# Side-chain changes in a minibinder designed against NifX

The target was NifX, a bacterial protein associated with assembly of the nitrogenase iron-molybdenum cofactor. The site considered here combines helices, a strand and neighbouring loops, and the binder was a helical protein of 80 residues. All structures and binding outcomes were computed predictions, and none was measured.

Target sequence: MKVAFATQDLKRVDAHFGWAKNIAIYDVDPDGHRFVEAVEFDGDLKEDGNEDKLAPKIEAIKDCAILYVAAIGGSGAARVVANNIHPMKVTQPEEISDLLGKLQAVLAGTPPPWLRKALAKGQERVLDFEE

Starting binder sequence: MNIAEKKRIHRRLAVRVFVEDDLDKMKRLRDKIEVLAKEIREMVREKRRNGEHVSRRDLRDLDEALTLLDKVNYYIMEMQ

Modelled complex:
């Protein structure tokens, strides 16, 4: 499944979604994780605008199951939820590598039902990969 | 409660869960989500008892409410 991280430095989740310089995208499953891409944005994006300035960020994460942020405004949050992306808010800056490790460990063990559904939705696109 | 109202309530609660930092307020949100899920489940059960058609939308609304409840319980566990 694809997981997105709002980040300033591509190392930590430390960014408000609307003002993040970068969104880092990883592919995560029980067996491992790998870097997919980083998408760079102008850090001056205002969330309360009625422009489509949030649209590039939403489009970049549209295929993601989970989005990690340090903060997010109400309009950004509503759009993320409307795209069936599970938002996760960190209370302090955390390293992306640490979050990936924790998430992978949960997926490899006994993940909660909502996370199993998130994983299955990602795998629905590859569910027919049985031999 | 009609489908548009259910979607509006679900979306509002999902957004509030995402932006909430206070454990006690998160628990209050969980209680509201639990009420929503119970109401939707009872609607489905009542349709079945009455021989009425249960639509894919009805089942999706129930699944979405239960998924949000499960996720907020996960958040509460992480916040403790």
């Amino acid at each position: 499944m694809k997981v997105a991280f709002a980040t300033q430095d591509l190392k930590r989740v430390d960014a408000h979604f609307g003002w993040a310089k970068n969104i880092a995208i990883y592919d995560v499953d029980p067996d491992g994780h790998r870097f997919v891409e980083a998408v760079e944005f102008d850090g001056d994006l205002k969330e309360d605008g009625n422009e489509d300035k949030l649209a590039p960020k939403i489009e970049a994460i549209k295929d993601c199951a989970i989005l990690y942020v340090a903060a997010i405004g109400g309009s950004g949050a509503a759009r993320v939820v409307a795209n069936n992306i599970h938002p996760m808010k960190v209370t302090q800056p955390e390293e992306i590598s640490d979050l990936l490790g924790k998430l992978q460990a949960v997926l490899a063990g006994t993940p909660p039902p909502w996370l199993r559904k998130a994983l299955a939705k990602g795998q629905e696109r590859v569910l027919d990969f049985e031999e | 409660m009609n489908i548009a109202e259910k979607k509006r309530i679900h979306r509002r609660l999902a957004v509030r869960v995402f932006v909430e930092d206070d454990l006690d307020k998160m628990k209050r949100l969980r209680d509201k989500i639990e009420v929503l899920a119970k109401e939707i489940r009872e609607m489905v059960r009542e349709k079945r008892r009455n021989g009425e058609h249960v639509s894919r939308r009805d089942l999706r609304d129930l699944d979405e409410a239960l998924t949000l409840l499960d996720k907020v319980n996960y958040y509460i566990m992480e916040m403790q």

## 1. K7->L

K7, in the binder's first helix, had no assignable contacts because the starting design could not be placed reliably on NifX. K7->L yielded a binder predicted to grip the target more firmly, and it became the current lead. L7 made no consistent target contact, so any explanation is indirect; leucine may have stabilised the helical fold.

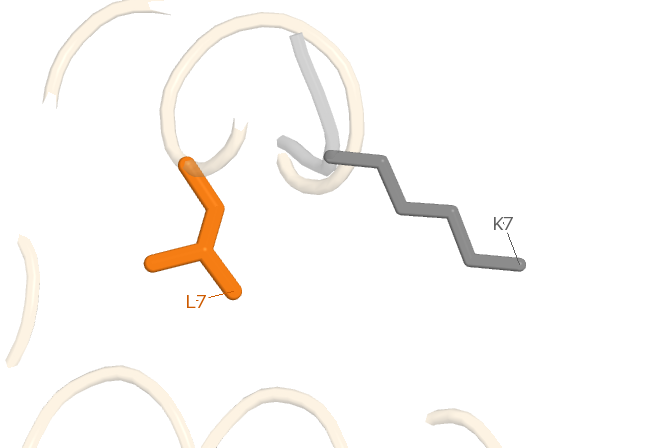
K7->L, with no target residue near enough to draw; close-ups show old side chains in gray, new ones in orange and target residues in blue. Throughout, dashed lines are the polar contacts of just the one model drawn; the text counts only contacts that most of the models share.

## 2. E78->F

E78, in the binder's third helix, rested against target M88. E78->F weakened predicted binding and was discarded. The variant had no dependable docking arrangement, leaving no contacts to explain why a ring fared worse in this background.

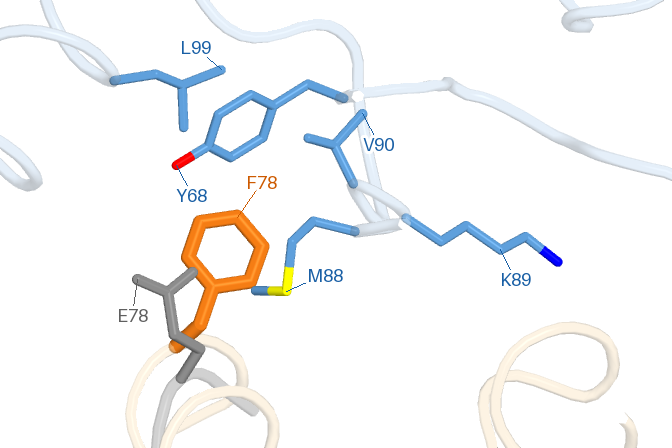
E78->F with target Y68, M88 and K89.

## 3. F18->Y

Binder F18, in the first helix, lay against target I72, P87, M88 and K89, and formed a backbone hydrogen bond with K89. F18->Y was predicted to be strongly detrimental and was rejected. The binder's placement became uncertain. Tyrosine adds only a hydroxyl, which may have lacked room or a polar partner on this largely nonpolar patch.

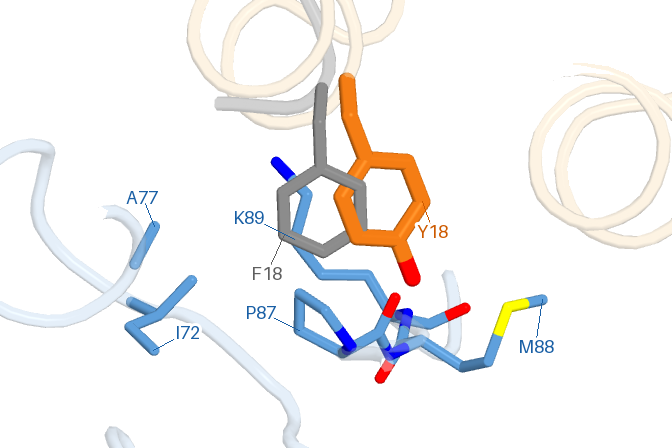
F18->Y with target I72, P87, M88 and K89.

## 4. V15->Q + F18->G

Binder V15 touched A77, A78 and V81 on a target helix, one turn from binder F18 and its patch around target P87. Following V15->Q + F18->G, predicted affinity fell sharply, and the current lead was retained. No reliable complex emerged. Both changes removed hydrophobic surface, and glycine also destabilises helices, but their effects could not be separated.

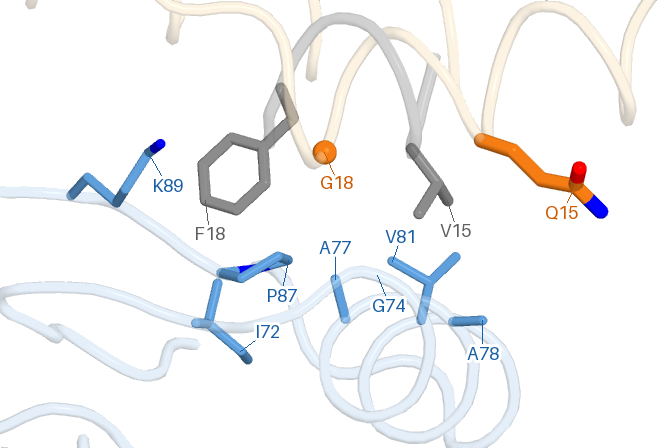
V15->Q + F18->G with target A77, A78, V81 and P87.

## 5. V15->I

V15->I enlarged the binder side chain facing target A77, A78 and V81. Predicted binding moved in neither direction appreciably, so valine stayed. Isoleucine met the same residues, suggesting that this patch accepted an extra carbon without rewarding it.

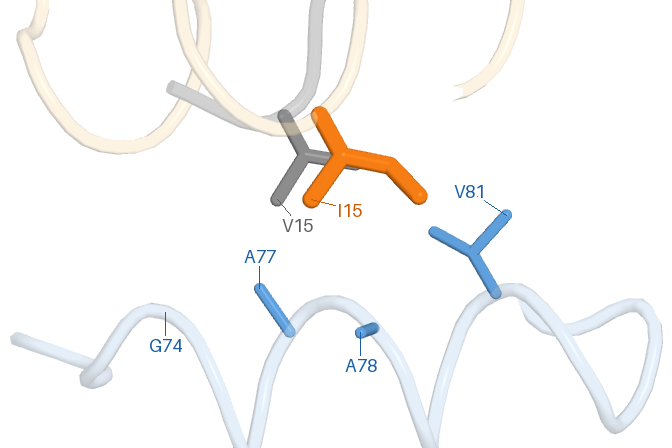
V15->I with target G74, A77, A78 and V81.

## 6. K6->R + K71->F

Binder K6, in the first helix, had no persistent target contact, while K71, in the third, lay against target H86 and W114. K6->R + K71->F yielded a binder predicted to hold the target far more firmly, and it became the current lead.

R6 remained uninvolved, whereas F71 kept the lysine's partners and added target P87 and M88. Binder V15 gained target G74, and binder T67 gained W114. Binder F18 exchanged target I72 and K89, including the hydrogen bond, for V81. A ring filling a hydrophobic, partly aromatic patch is the likelier explanation, although neither change was tested alone.

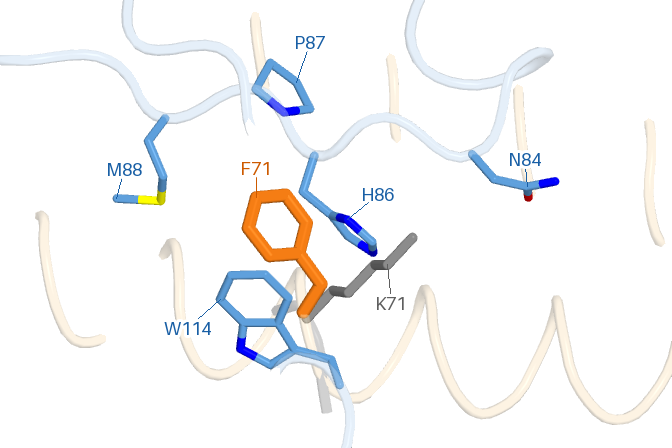
K6->R + K71->F, showing position 71 with target H86, P87, M88 and W114.

## 7. E78->W

Binder E78 still rested on target M88. E78->W greatly weakened predicted binding and was not kept. W78 touched target Y68 and M88 and hydrogen-bonded to the K89 backbone, but the binder shifted. Its F18 returned to target I72 and K89 and left V81, while its V15 and V19 lost G74 and G73, respectively. The bulky indole probably gained local contacts at the expense of the overall fit.

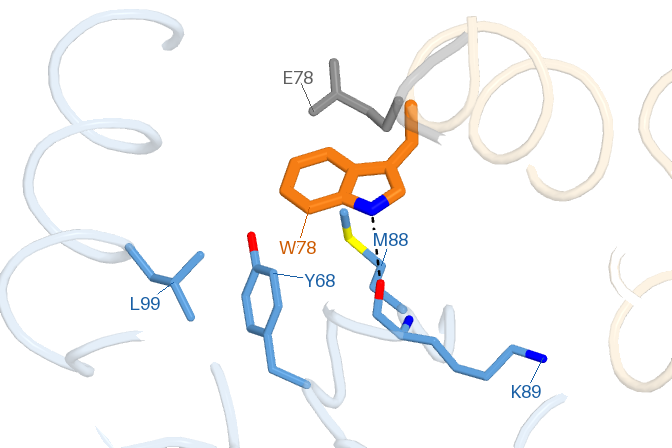
E78->W with target Y68, M88 and K89.

## 8. M79->Q

M79, near the end of the binder's third helix, lay against target K89. M79->Q was predicted to be highly unfavourable, and methionine was retained. The variant could not be docked with confidence. Methionine may have covered the aliphatic stem of the lysine better than a polar amide could.

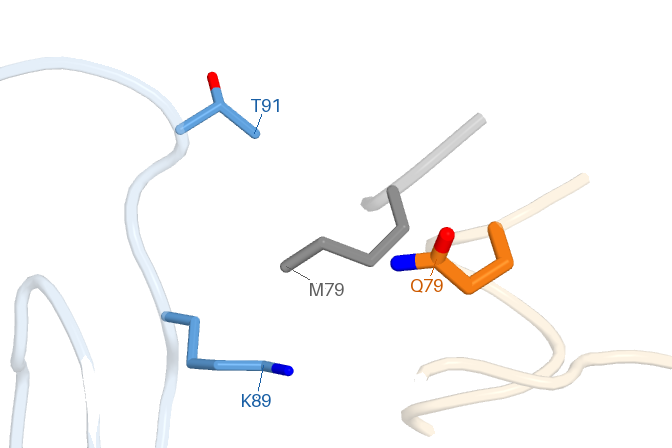
M79->Q with target K89 and T91.

## 9. E78->F

The replacement of binder E78, beside target M88, was repeated in the background containing R6 and F71. Following E78->F, predicted affinity was roughly maintained, and glutamate stayed. F78 kept the M88 contact, binder F18 regained its backbone hydrogen bond to target K89, and binder M79 reached T91. The contrast with variant 2 suggests that a better-anchored interface could tolerate the ring.

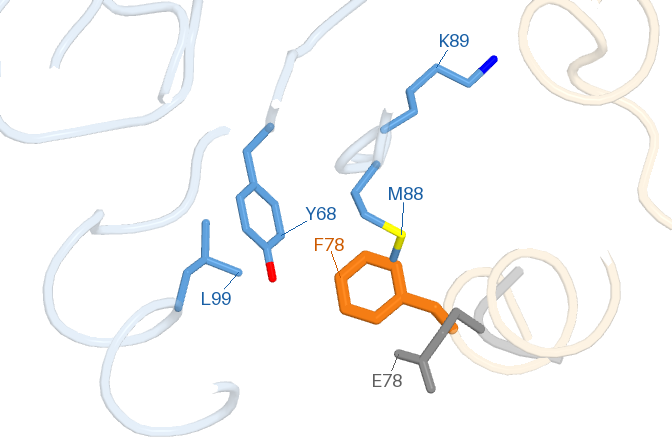
E78->F with target Y68, M88, K89 and L99.

## 10. F18->Y

Binder F18 now sat against target V81 and P87. With F18->Y, predicted binding went steeply downward, and the current lead stood. Again no trustworthy placement was found, consistent with a hydroxyl being poorly accommodated in either background.

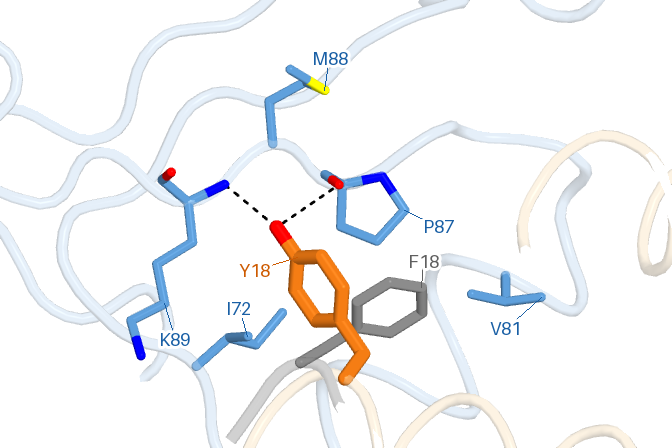
F18->Y with target I72, V81 and P87.

## 11. M43->E

M43, in the binder's second helix, made no lasting contact with NifX. M43->E yielded a binder predicted to grip much less firmly, and it was set aside. Its position on the target was unresolved. Interface contacts did not explain this; the new charge may have disturbed packing between the binder's own helices.

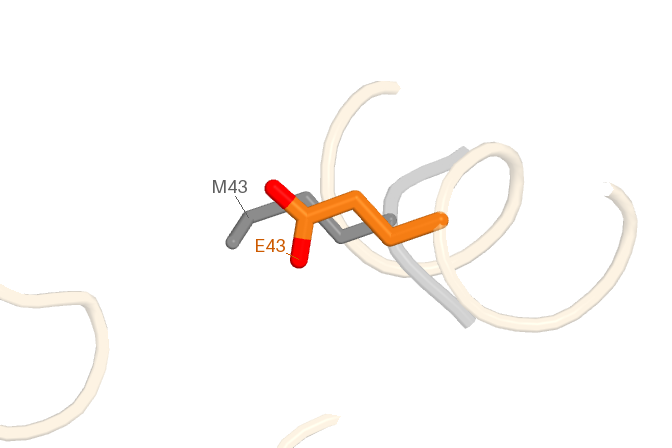
M43->E, with no target residue near enough to draw.

## 12. F18->Y + D24->E

Binder F18 touched target V81 and P87, while D24, in the second helix, had no regular partner on NifX. F18->Y + D24->E severely weakened predicted binding, and neither change was kept. The complex was again poorly defined. Tyrosine alone had done likewise, so the effect of E24 remained unknown.

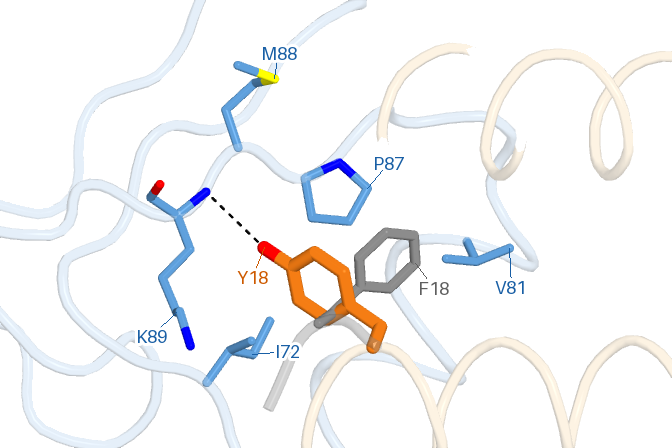
F18->Y + D24->E, showing position 18 with target V81 and P87.

## 13. E39->Q + F71->K

Binder E39, in the second helix, had no stable target contact, whereas F71 met target H86, P87, M88 and W114. E39->Q + F71->K was predicted to be very detrimental and was rejected. Q39 remained uninvolved, and K71 retained only H86 and W114. Binder V15, F18 and T67 lost the contacts gained in variant 6. Since R6 was still present, this supported a central role for F71, although Q39 could have contributed.

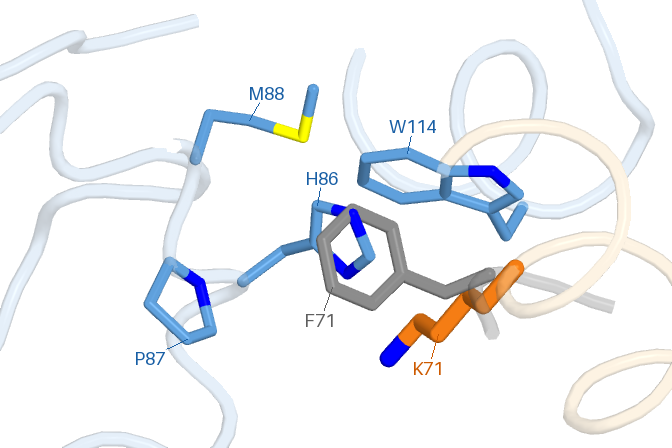
E39->Q + F71->K, showing position 71 with target H86, P87, M88 and W114.

## 14. E64->N

E64, in the binder's third helix, only grazed target V81 and N84. Following E64->N, predicted affinity increased, and the variant became the current lead. N64 hydrogen-bonded to target K117, and binder L68 gained V81, while binder V15 lost G74. Either the new bond or the removal of a poorly accommodated carboxylate could have helped.

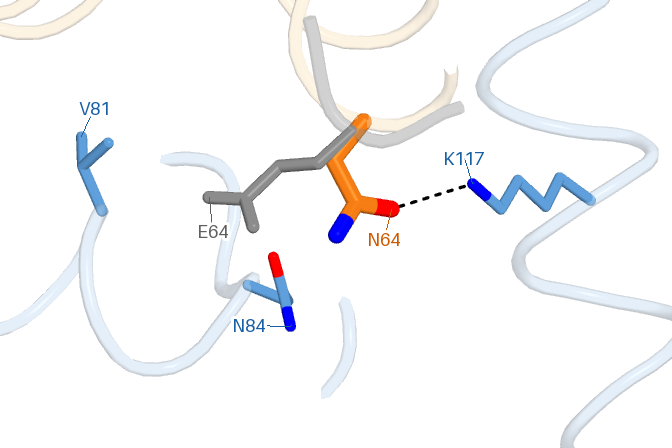
E64->N with target V81, N84 and K117.

## 15. N64->S

N64->S shortened the binder side chain that was hydrogen-bonded to target K117. Predicted binding showed no clear movement, and asparagine stayed. S64 had no consistent target contact; binder L68 lost V81 and binder V15 regained G74. The hydrogen bond therefore appeared dispensable.

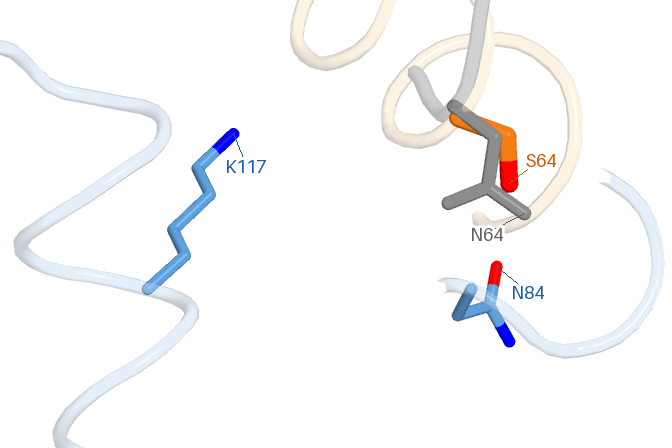
N64->S with target N84 and K117.

## 16. R11->K

R11, in the binder's first helix, leaned on target V81. R11->K yielded a binder predicted to grip about as firmly, so the current lead was retained. K11 kept the contact, probably because both side chains offer a long aliphatic stem.

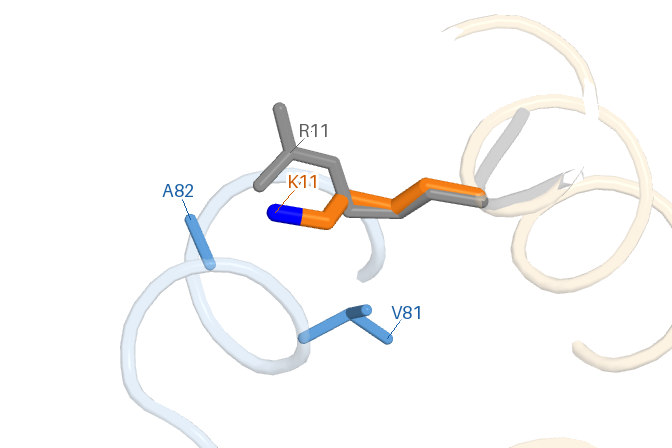
R11->K with target V81 and A82.

## 17. N64->W

N64->W placed a large aromatic group at the binder position hydrogen-bonded to target K117. It left predicted binding essentially unchanged and was not adopted. W64 merely brushed target V81, A82 and N84, and binder R11 and L68 lost V81. Since three dissimilar neutral residues performed alike, the earlier gain probably came from removing glutamate.

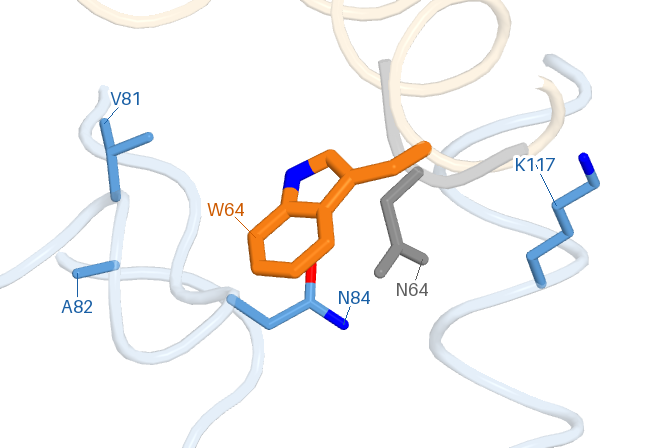
N64->W with target V81, A82, N84 and K117.

## The resulting design and the preferences of NifX

The best design was variant 14, carrying K6->R + K7->L + E64->N + K71->F. Its interface was modelled with confidence, and its predicted binding far exceeded that of the starting design.

Final binder sequence: MNIAERLRIHRRLAVRVFVEDDLDKMKRLRDKIEVLAKEIREMVREKRRNGEHVSRRDLRDLDNALTLLDFVNYYIMEMQ

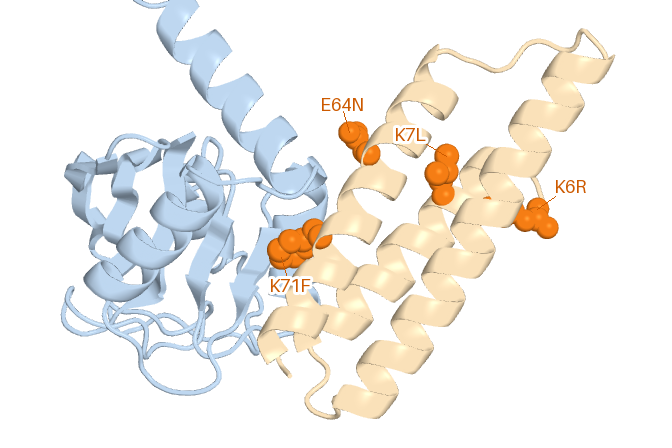
The final complex, with the target in pale blue, the binder in pale orange and side chains differing from the start as orange spheres.

The predictions favoured a hydrophobic centre supplied by the binder's first and third helices. This comprised phenylalanine at 71 against target H86, P87, M88 and W114, phenylalanine at 18 against V81 and P87, valine or isoleucine at 15 against A77, A78 and V81, and methionine at 79 against K89.

Other modelled contacts surrounded this centre, although their importance was not tested. Binder D21 and D63 formed salt bridges with target K89 and K117, respectively. Binder T67, D70 and Y74 gathered around target W114, and binder Y75 covered M88 and K89.

At the margins, the predictions favoured a neutral residue at binder position 64 and accepted arginine or lysine at 11. Away from the interface, they preferred leucine at 7 and methionine at 43. They argued against tyrosine at 18, glutamine at 79, tryptophan at 78, glutamate at 43 or 64 and, on evidence from paired changes, lysine at 71. Overall, they favoured well-fitted nonpolar side chains at the centre, without extra bulk that displaced the binder.